Substitutions in a minibinder against a mitochondrial thioredoxin

A tryptophan sits just ahead of the active-site cysteines in the mitochondrial thioredoxin of Strongyloididae, and a 64-residue minibinder was modelled against the surface around it. All structures and effects described here came from computation, not from experiment.

Target sequence: MNNLRRLFTLSSTLAKAYPINNIRNNNFKQIAACRYYSSEVIFTIESSEEFDEKVMNSPYPVLVDFYADWCSPCQQLGPRLEAKVSNLGGQVSLAKINVDEVGNLADEFEISAIPTILGMKNGEVISKFEGMVDDETLDRFIADIVEN

Starting binder: DEEVERRLYEAVEEWIRENLGDRFDPERSRVLGVYENDRSYWFEFELYDRDGNVYYVAFRVKKQ

This is the structural model for those sequences.
Amino acid sequence: MNNLRRLFTLSSTLAKAYPINNIRNNNFKQIAACRYYSSEVIFTIESSEEFDEKVMNSPYPVLVDFYADWCSPCQQLGPRLEAKVSNLGGQVSLAKINVDEVGNLADEFEISAIPTILGMKNGEVISKFEGMVDDETLDRFIADIVEN
Amino acid sequence: DEEVERRLYEAVEEWIRENLGDRFDPERSRVLGVYENDRSYWFEFELYDRDGNVYYVAFRVKKQ
Repeated sequence: MNNLRRLFTLSSTLAKAYPINNIRNNNFKQIAACRYYSSEVIFTIESSEEFDEKVMNSPYPVLVDFYADWCSPCQQLGPRLEAKVSNLGGQVSLAKINVDEVGNLADEFEISAIPTILGMKNGEVISKFEGMVDDETLDRFIADIVEN
Repeated sequence: DEEVERRLYEAVEEWIRENLGDRFDPERSRVLGVYENDRSYWFEFELYDRDGNVYYVAFRVKKQ
């Protein structure tokens, strides 16, 4: 318990919040669309309406990746998720949500940390993890969503 | 400020308890950055365990 107080004392960063406007650009959606995938297996959500259409109403399991441009572990996890989903032949889709652009979805799902990956099926959250995980844990998470 | 710190402390402690337990190493662990958008403050952490494994996660504290 007292260990967390030392983290805040050593850092002294709480009084100096940094605006996160310098990394935000329009290319995230374009990059995802331009890589190879004109299909709807991997896509970036830009609105609640798009989320309802592509995730809530999806006939497939969907991994939902909450991220931000400034979030270093998010930027490492994202490509790993994309690669694994691409190898599964459409058995699962990947929806990417930027918490700075679609913050109301982060509120709706009560996102408390990023990266956060939700496993969703039939419009319901059936599993979740928060923070960076190793490839073995990630493989098990995806296999569980596909199998369940 | 004080409320933000308290809520952050609760979120970080919960994550540590669920993922690291007694293995948490506060001496190596540090805050990497603080970010703000219109809805939340976000605190990026580099968390270590006593075996030297490192964990990266950013915690959210919603603005009222």

Each variant was made from, and compared with, the best design so far, called the baseline.

1. The R60K variant was predicted to reduce binding sharply. In the binder's third strand, R60 had formed a salt bridge with target D107 and hydrogen bonds to the backbone of A106, I111 and S112. With lysine, the binder could not be placed reliably. Positive charge alone was apparently insufficient without arginine's reach and branched hydrogen-bonding group.

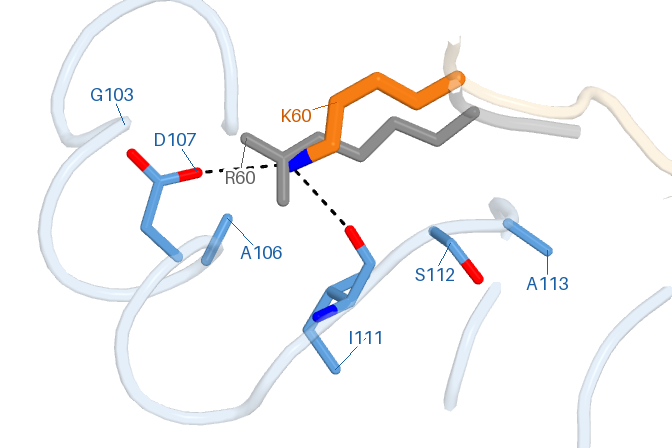
R60K near target A106, D107, I111 and S112, with the old side chain gray, the new one orange and target residues blue. In every panel, a dashed line is a polar contact in that particular model; the description keeps to bonds found in a majority of the models.

2. Carrying A58P, the binder was expected to attach less firmly. A58, also in the third strand, had touched target W70 and I114 and paired with the I114 backbone. Proline lacks an amide hydrogen and probably disrupted that pairing; no dependable binding mode emerged.

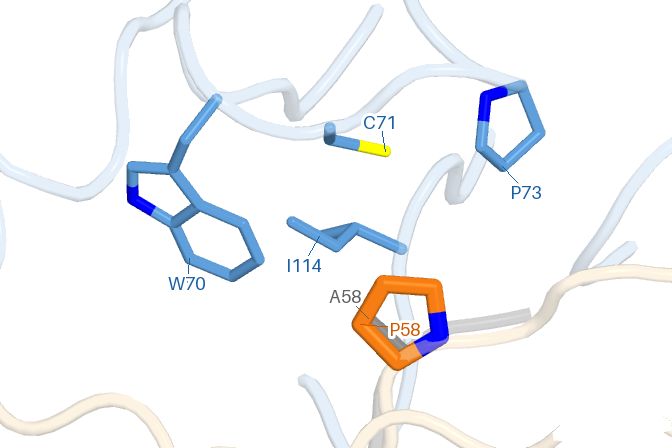
A58P beside target W70, P73 and I114.

3. When the binder took on F59P, the computed result was essentially unchanged binding. This third-strand residue had rested against target A113, whereas proline only grazed S112 and A113. The binder shifted, losing helix contacts with target L4 and F8, but new hydrogen bonds from its W15 and E44 to target E130 and S72 may have compensated.

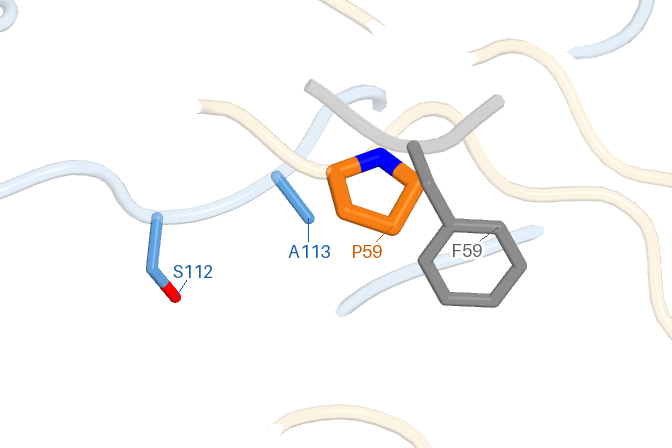
F59P beside target S112 and A113.

4. F43N was tried, and modelled binding dropped. In the second strand, F43 had lain against target L14. The smaller, polar asparagine gave up this hydrophobic contact and may also have weakened the binder's own core.

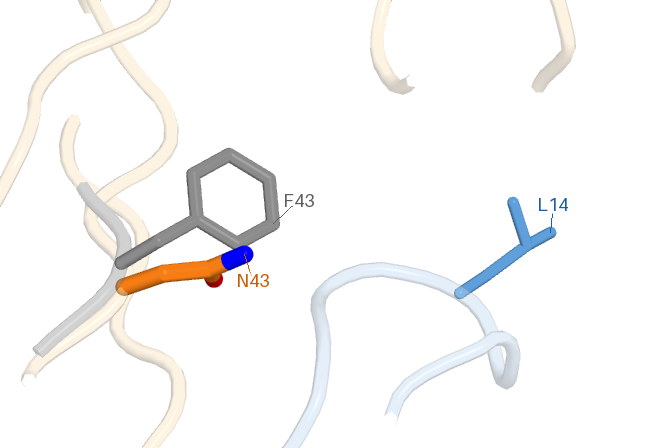
F43N near target L14.

5. The D1L variant did essentially nothing to predicted binding. Neither aspartate nor leucine at the binder's N-terminus made lasting contact with the target.

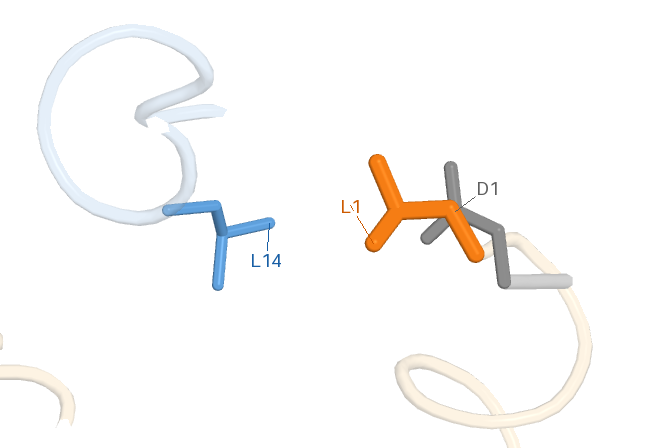
D1L shown with target L14.

6. Carrying P26D, the binder was expected to attach about as firmly as before. This loop position kept its contact with target N3 and added a hydrogen bond to it, perhaps worth little more than the bonds to water it replaced.

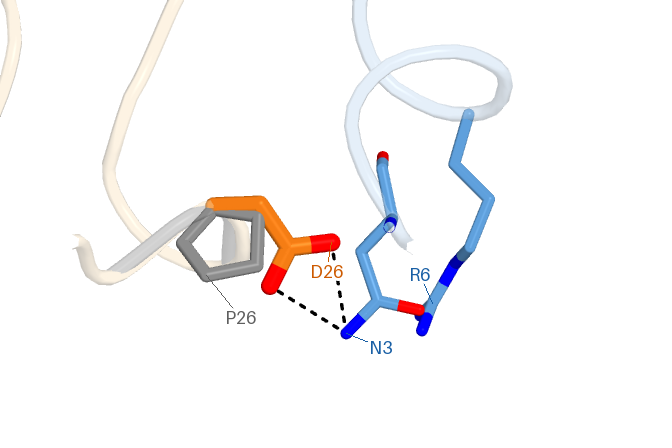
P26D near target N3 and R6.

7. With Y9G/E14R, the result was an improvement in predicted binding, and this variant became the baseline. Both positions lay in the first helix. Glycine surrendered the tyrosine's contacts with target M1, L4 and F8. Arginine, replacing an unengaged glutamate, hydrogen-bonded to target S112 and formed a salt bridge with E130. Elsewhere, binder E18 approached the like-charged E130, and some packing against target L4, A17 and I114 lapsed. The salt bridge plausibly helped, but neither substitution was tested alone.

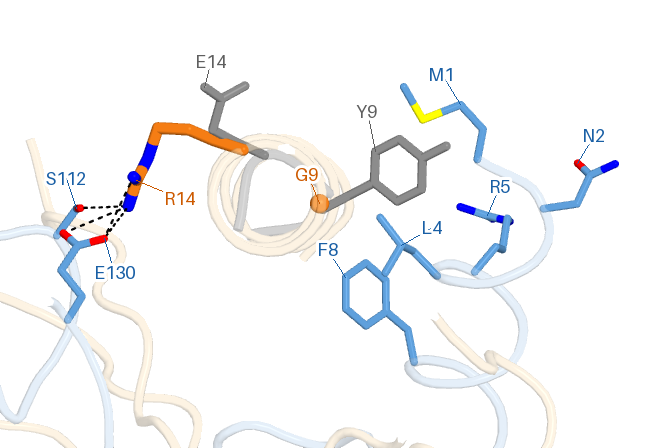
Y9G/E14R with target M1, L4, F8, S112 and E130.

8. V34I/N37H was tried, and modelled binding fell steeply. In the first strand, V34 had no persistent contact in this baseline, while N37 hydrogen-bonded to target D100. The variant could not be positioned with confidence. The bulkier histidine may have broken that bond, although isoleucine could have contributed to the loss.

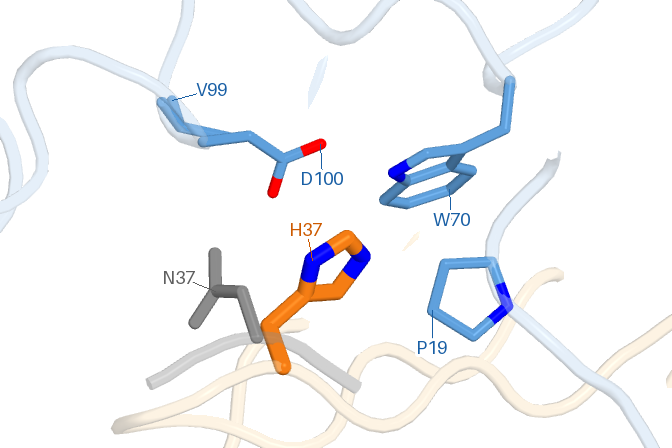
N37H laid onto the earlier design's pose, near target W70, V99 and D100.

9. The F43M variant greatly reduced predicted binding. The binder shifted, yet neither side chain steadily touched the target, so direct contacts did not explain the loss. Together with F43N, this suggested that the aromatic ring supported the binder's fold.

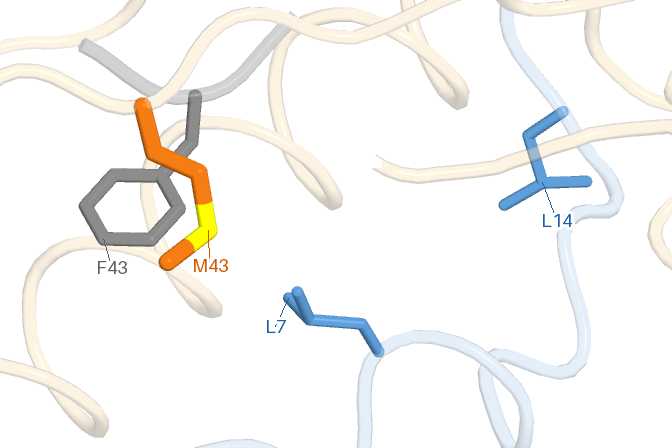
F43M shown with target L7 and L14.

10. Carrying G9I/K62R, the binder was expected to attach with roughly equal firmness. Isoleucine in the helix met target R5 and F8, while arginine in the third strand turned a glancing contact with target D107 into a salt bridge. These additions brought no clear benefit, and the baseline stood.

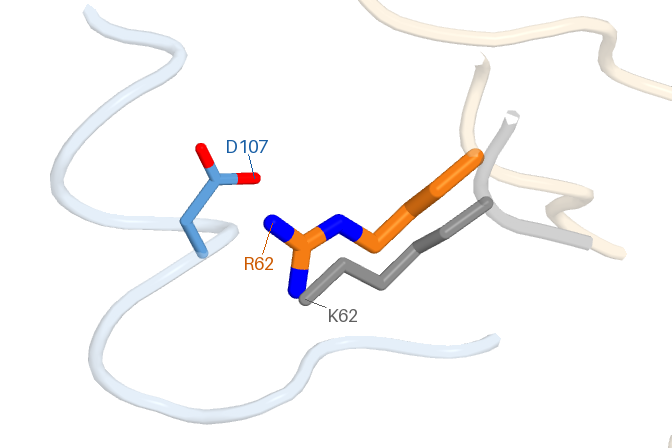
K62R beside target D107.

11. When the binder took on R30V/R60H, the result was a large loss of computed binding. No reliable complex emerged. R30, in the first strand, had made no lasting target contact, so the likelier cause was that the short, mostly neutral histidine could not reproduce the bonds of R60 around target D107.

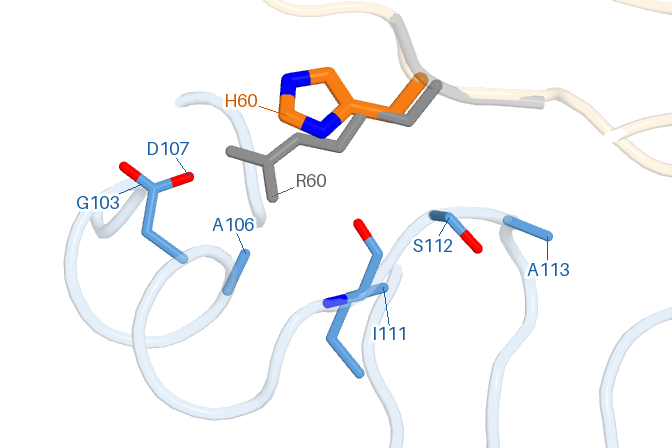
R60H near target A106, D107, I111 and S112.

12. E5K/R30V was tried, and modelled binding held steady. The binder moved, but neither the helix position nor the strand position engaged the target before or after. Tolerance of R30V here further implicated R60H in the preceding loss.

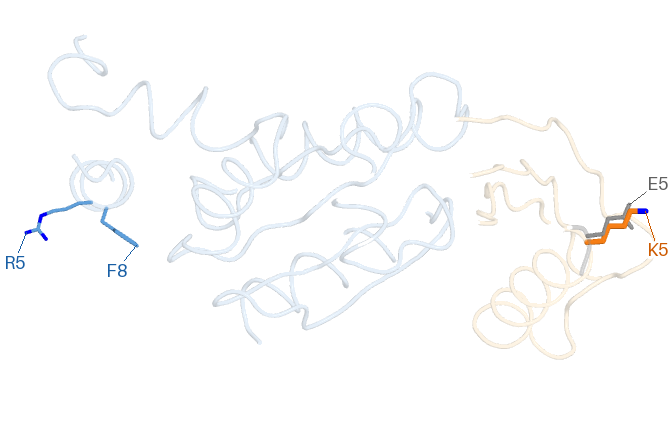
E5K shown with target R5 and F8.

13. The A11V variant improved predicted binding and became the baseline. Alanine in the first helix had made no sustained target contact, whereas valine reached target S112. Its extra methyl groups probably filled a gap beside a residue already held by binder R14 and R60.

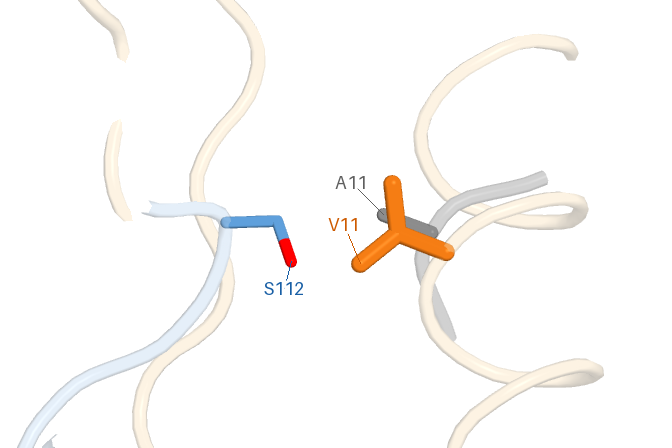
A11V beside target S112.

14. Carrying E36R, the binder was expected to attach about as firmly as the baseline. In the first strand, glutamate had only brushed target Y18; arginine lay against A17 and formed backbone hydrogen bonds with Y18 and I20. Once again, added contact with the target's N-terminal segment seemed to count for little.

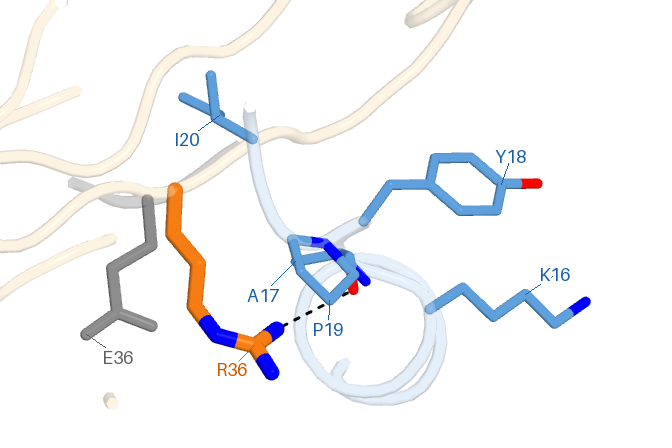
E36R near target A17, Y18 and I20.

15. With A58V, the result was an improvement in computed binding, and the substitution joined the baseline. Valine preserved the backbone pairing with target I114 and extended the packing from W70 to P73 and I114, although the binder shifted and its W42 left target A113. A β-branched hydrophobic residue suits a strand, and this one probably filled the nonpolar patch more completely.

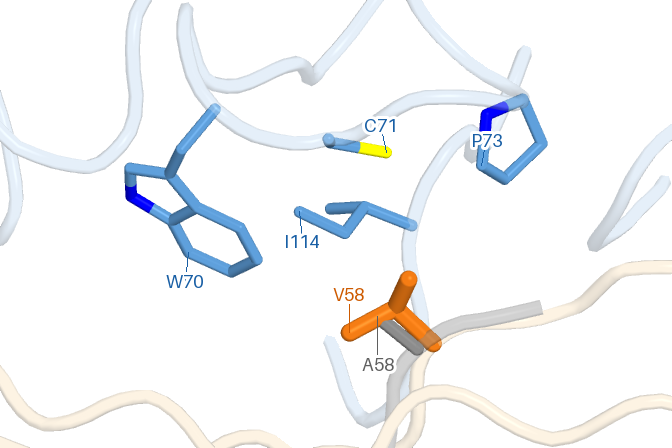
A58V beside target W70, P73 and I114.

16. R60F was tried, and modelled binding dropped sharply. In a shifted complex, phenylalanine touched target I111 and S112 and kept the S112 backbone pairing, but lost the D107 salt bridge and the hydrogen bonds to A106 and I111. Hydrophobic bulk apparently could not replace those polar bonds.

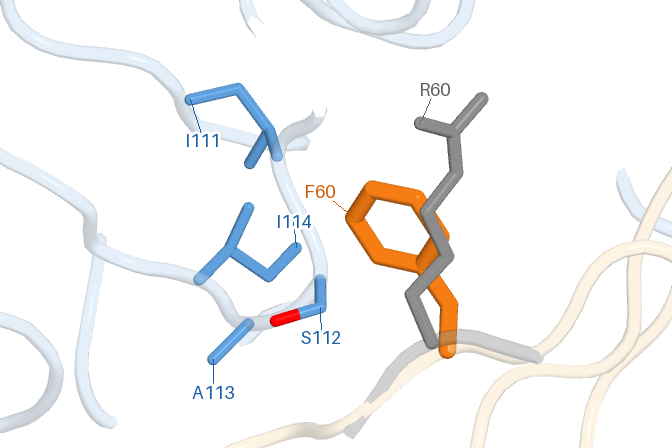
R60F near target I111 and S112, with the old binder laid onto the new pose.

17. The R14H/R60E variant severely reduced predicted binding. Histidine lost the bonds to target S112 and E130, while glutamate retained contact only with S112 as the binder shifted. Glutamate may also have been repelled by target D107, but the two substitutions' effects could not be separated.

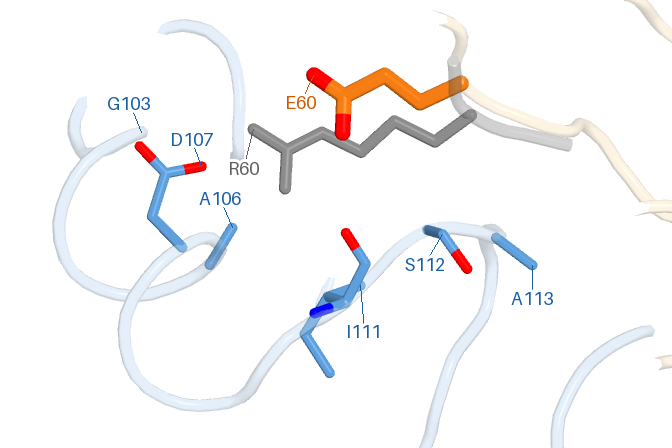
R60E near target A106, D107, I111 and S112.

18. Carrying R14E/F59Y, the binder was expected to attach far less firmly. Tyrosine kept the contact with target A113, but glutamate lost the bonds to S112 and E130, and binder W15 also parted from E130. Charge reversal beside this acidic residue was the likelier cause, although an effect of the tyrosine was not excluded.

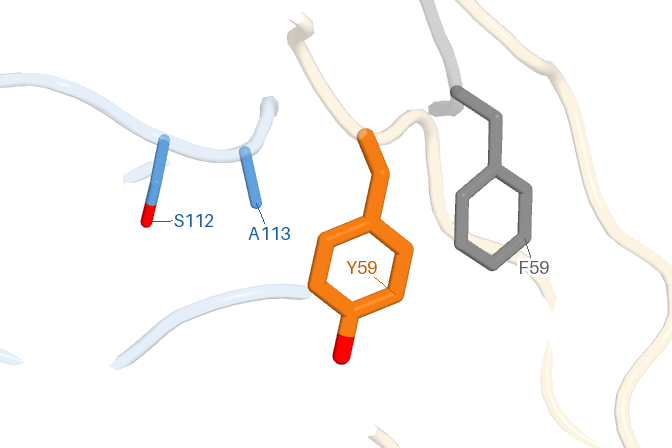
F59Y near target S112 and A113, with the old binder laid onto the new pose.

The best design carried Y9G/A11V/E14R/A58V. Its interface was modelled with confidence, and it was predicted to bind far better than the starting binder.

Final binder: DEEVERRLGEVVERWIRENLGDRFDPERSRVLGVYENDRSYWFEFELYDRDGNVYYVVFRVKKQ

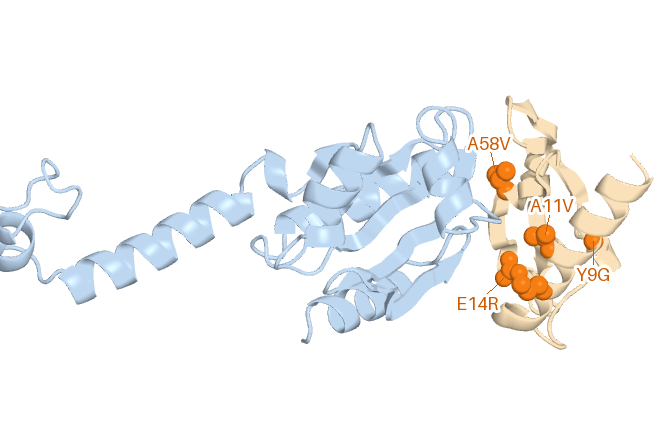
The final complex, with the target pale blue, the binder pale orange and side chains that differ from the start as orange spheres.

The predictions favored a binder whose third strand paired, through positions 56, 58 and 60, with the target backbone at M132, I114 and S112. They favored arginines facing the target's acidic residues: R60, for which no replacement tried was adequate, and R39 at D107, and probably R14 at E130. Around target W70 they favored hydrophobic side chains, with binder Y35 and W42 joined by valine at 58. Valine also suited position 11, against target S112, while binder N37 and W15 supplied hydrogen bonds to D100 and E130.

The models disfavored proline at binder position 58, replacement of F43 or R60 and, less certainly, loss of R14 or N37. Extra contacts with the target's N-terminal segment brought no clear predicted gain.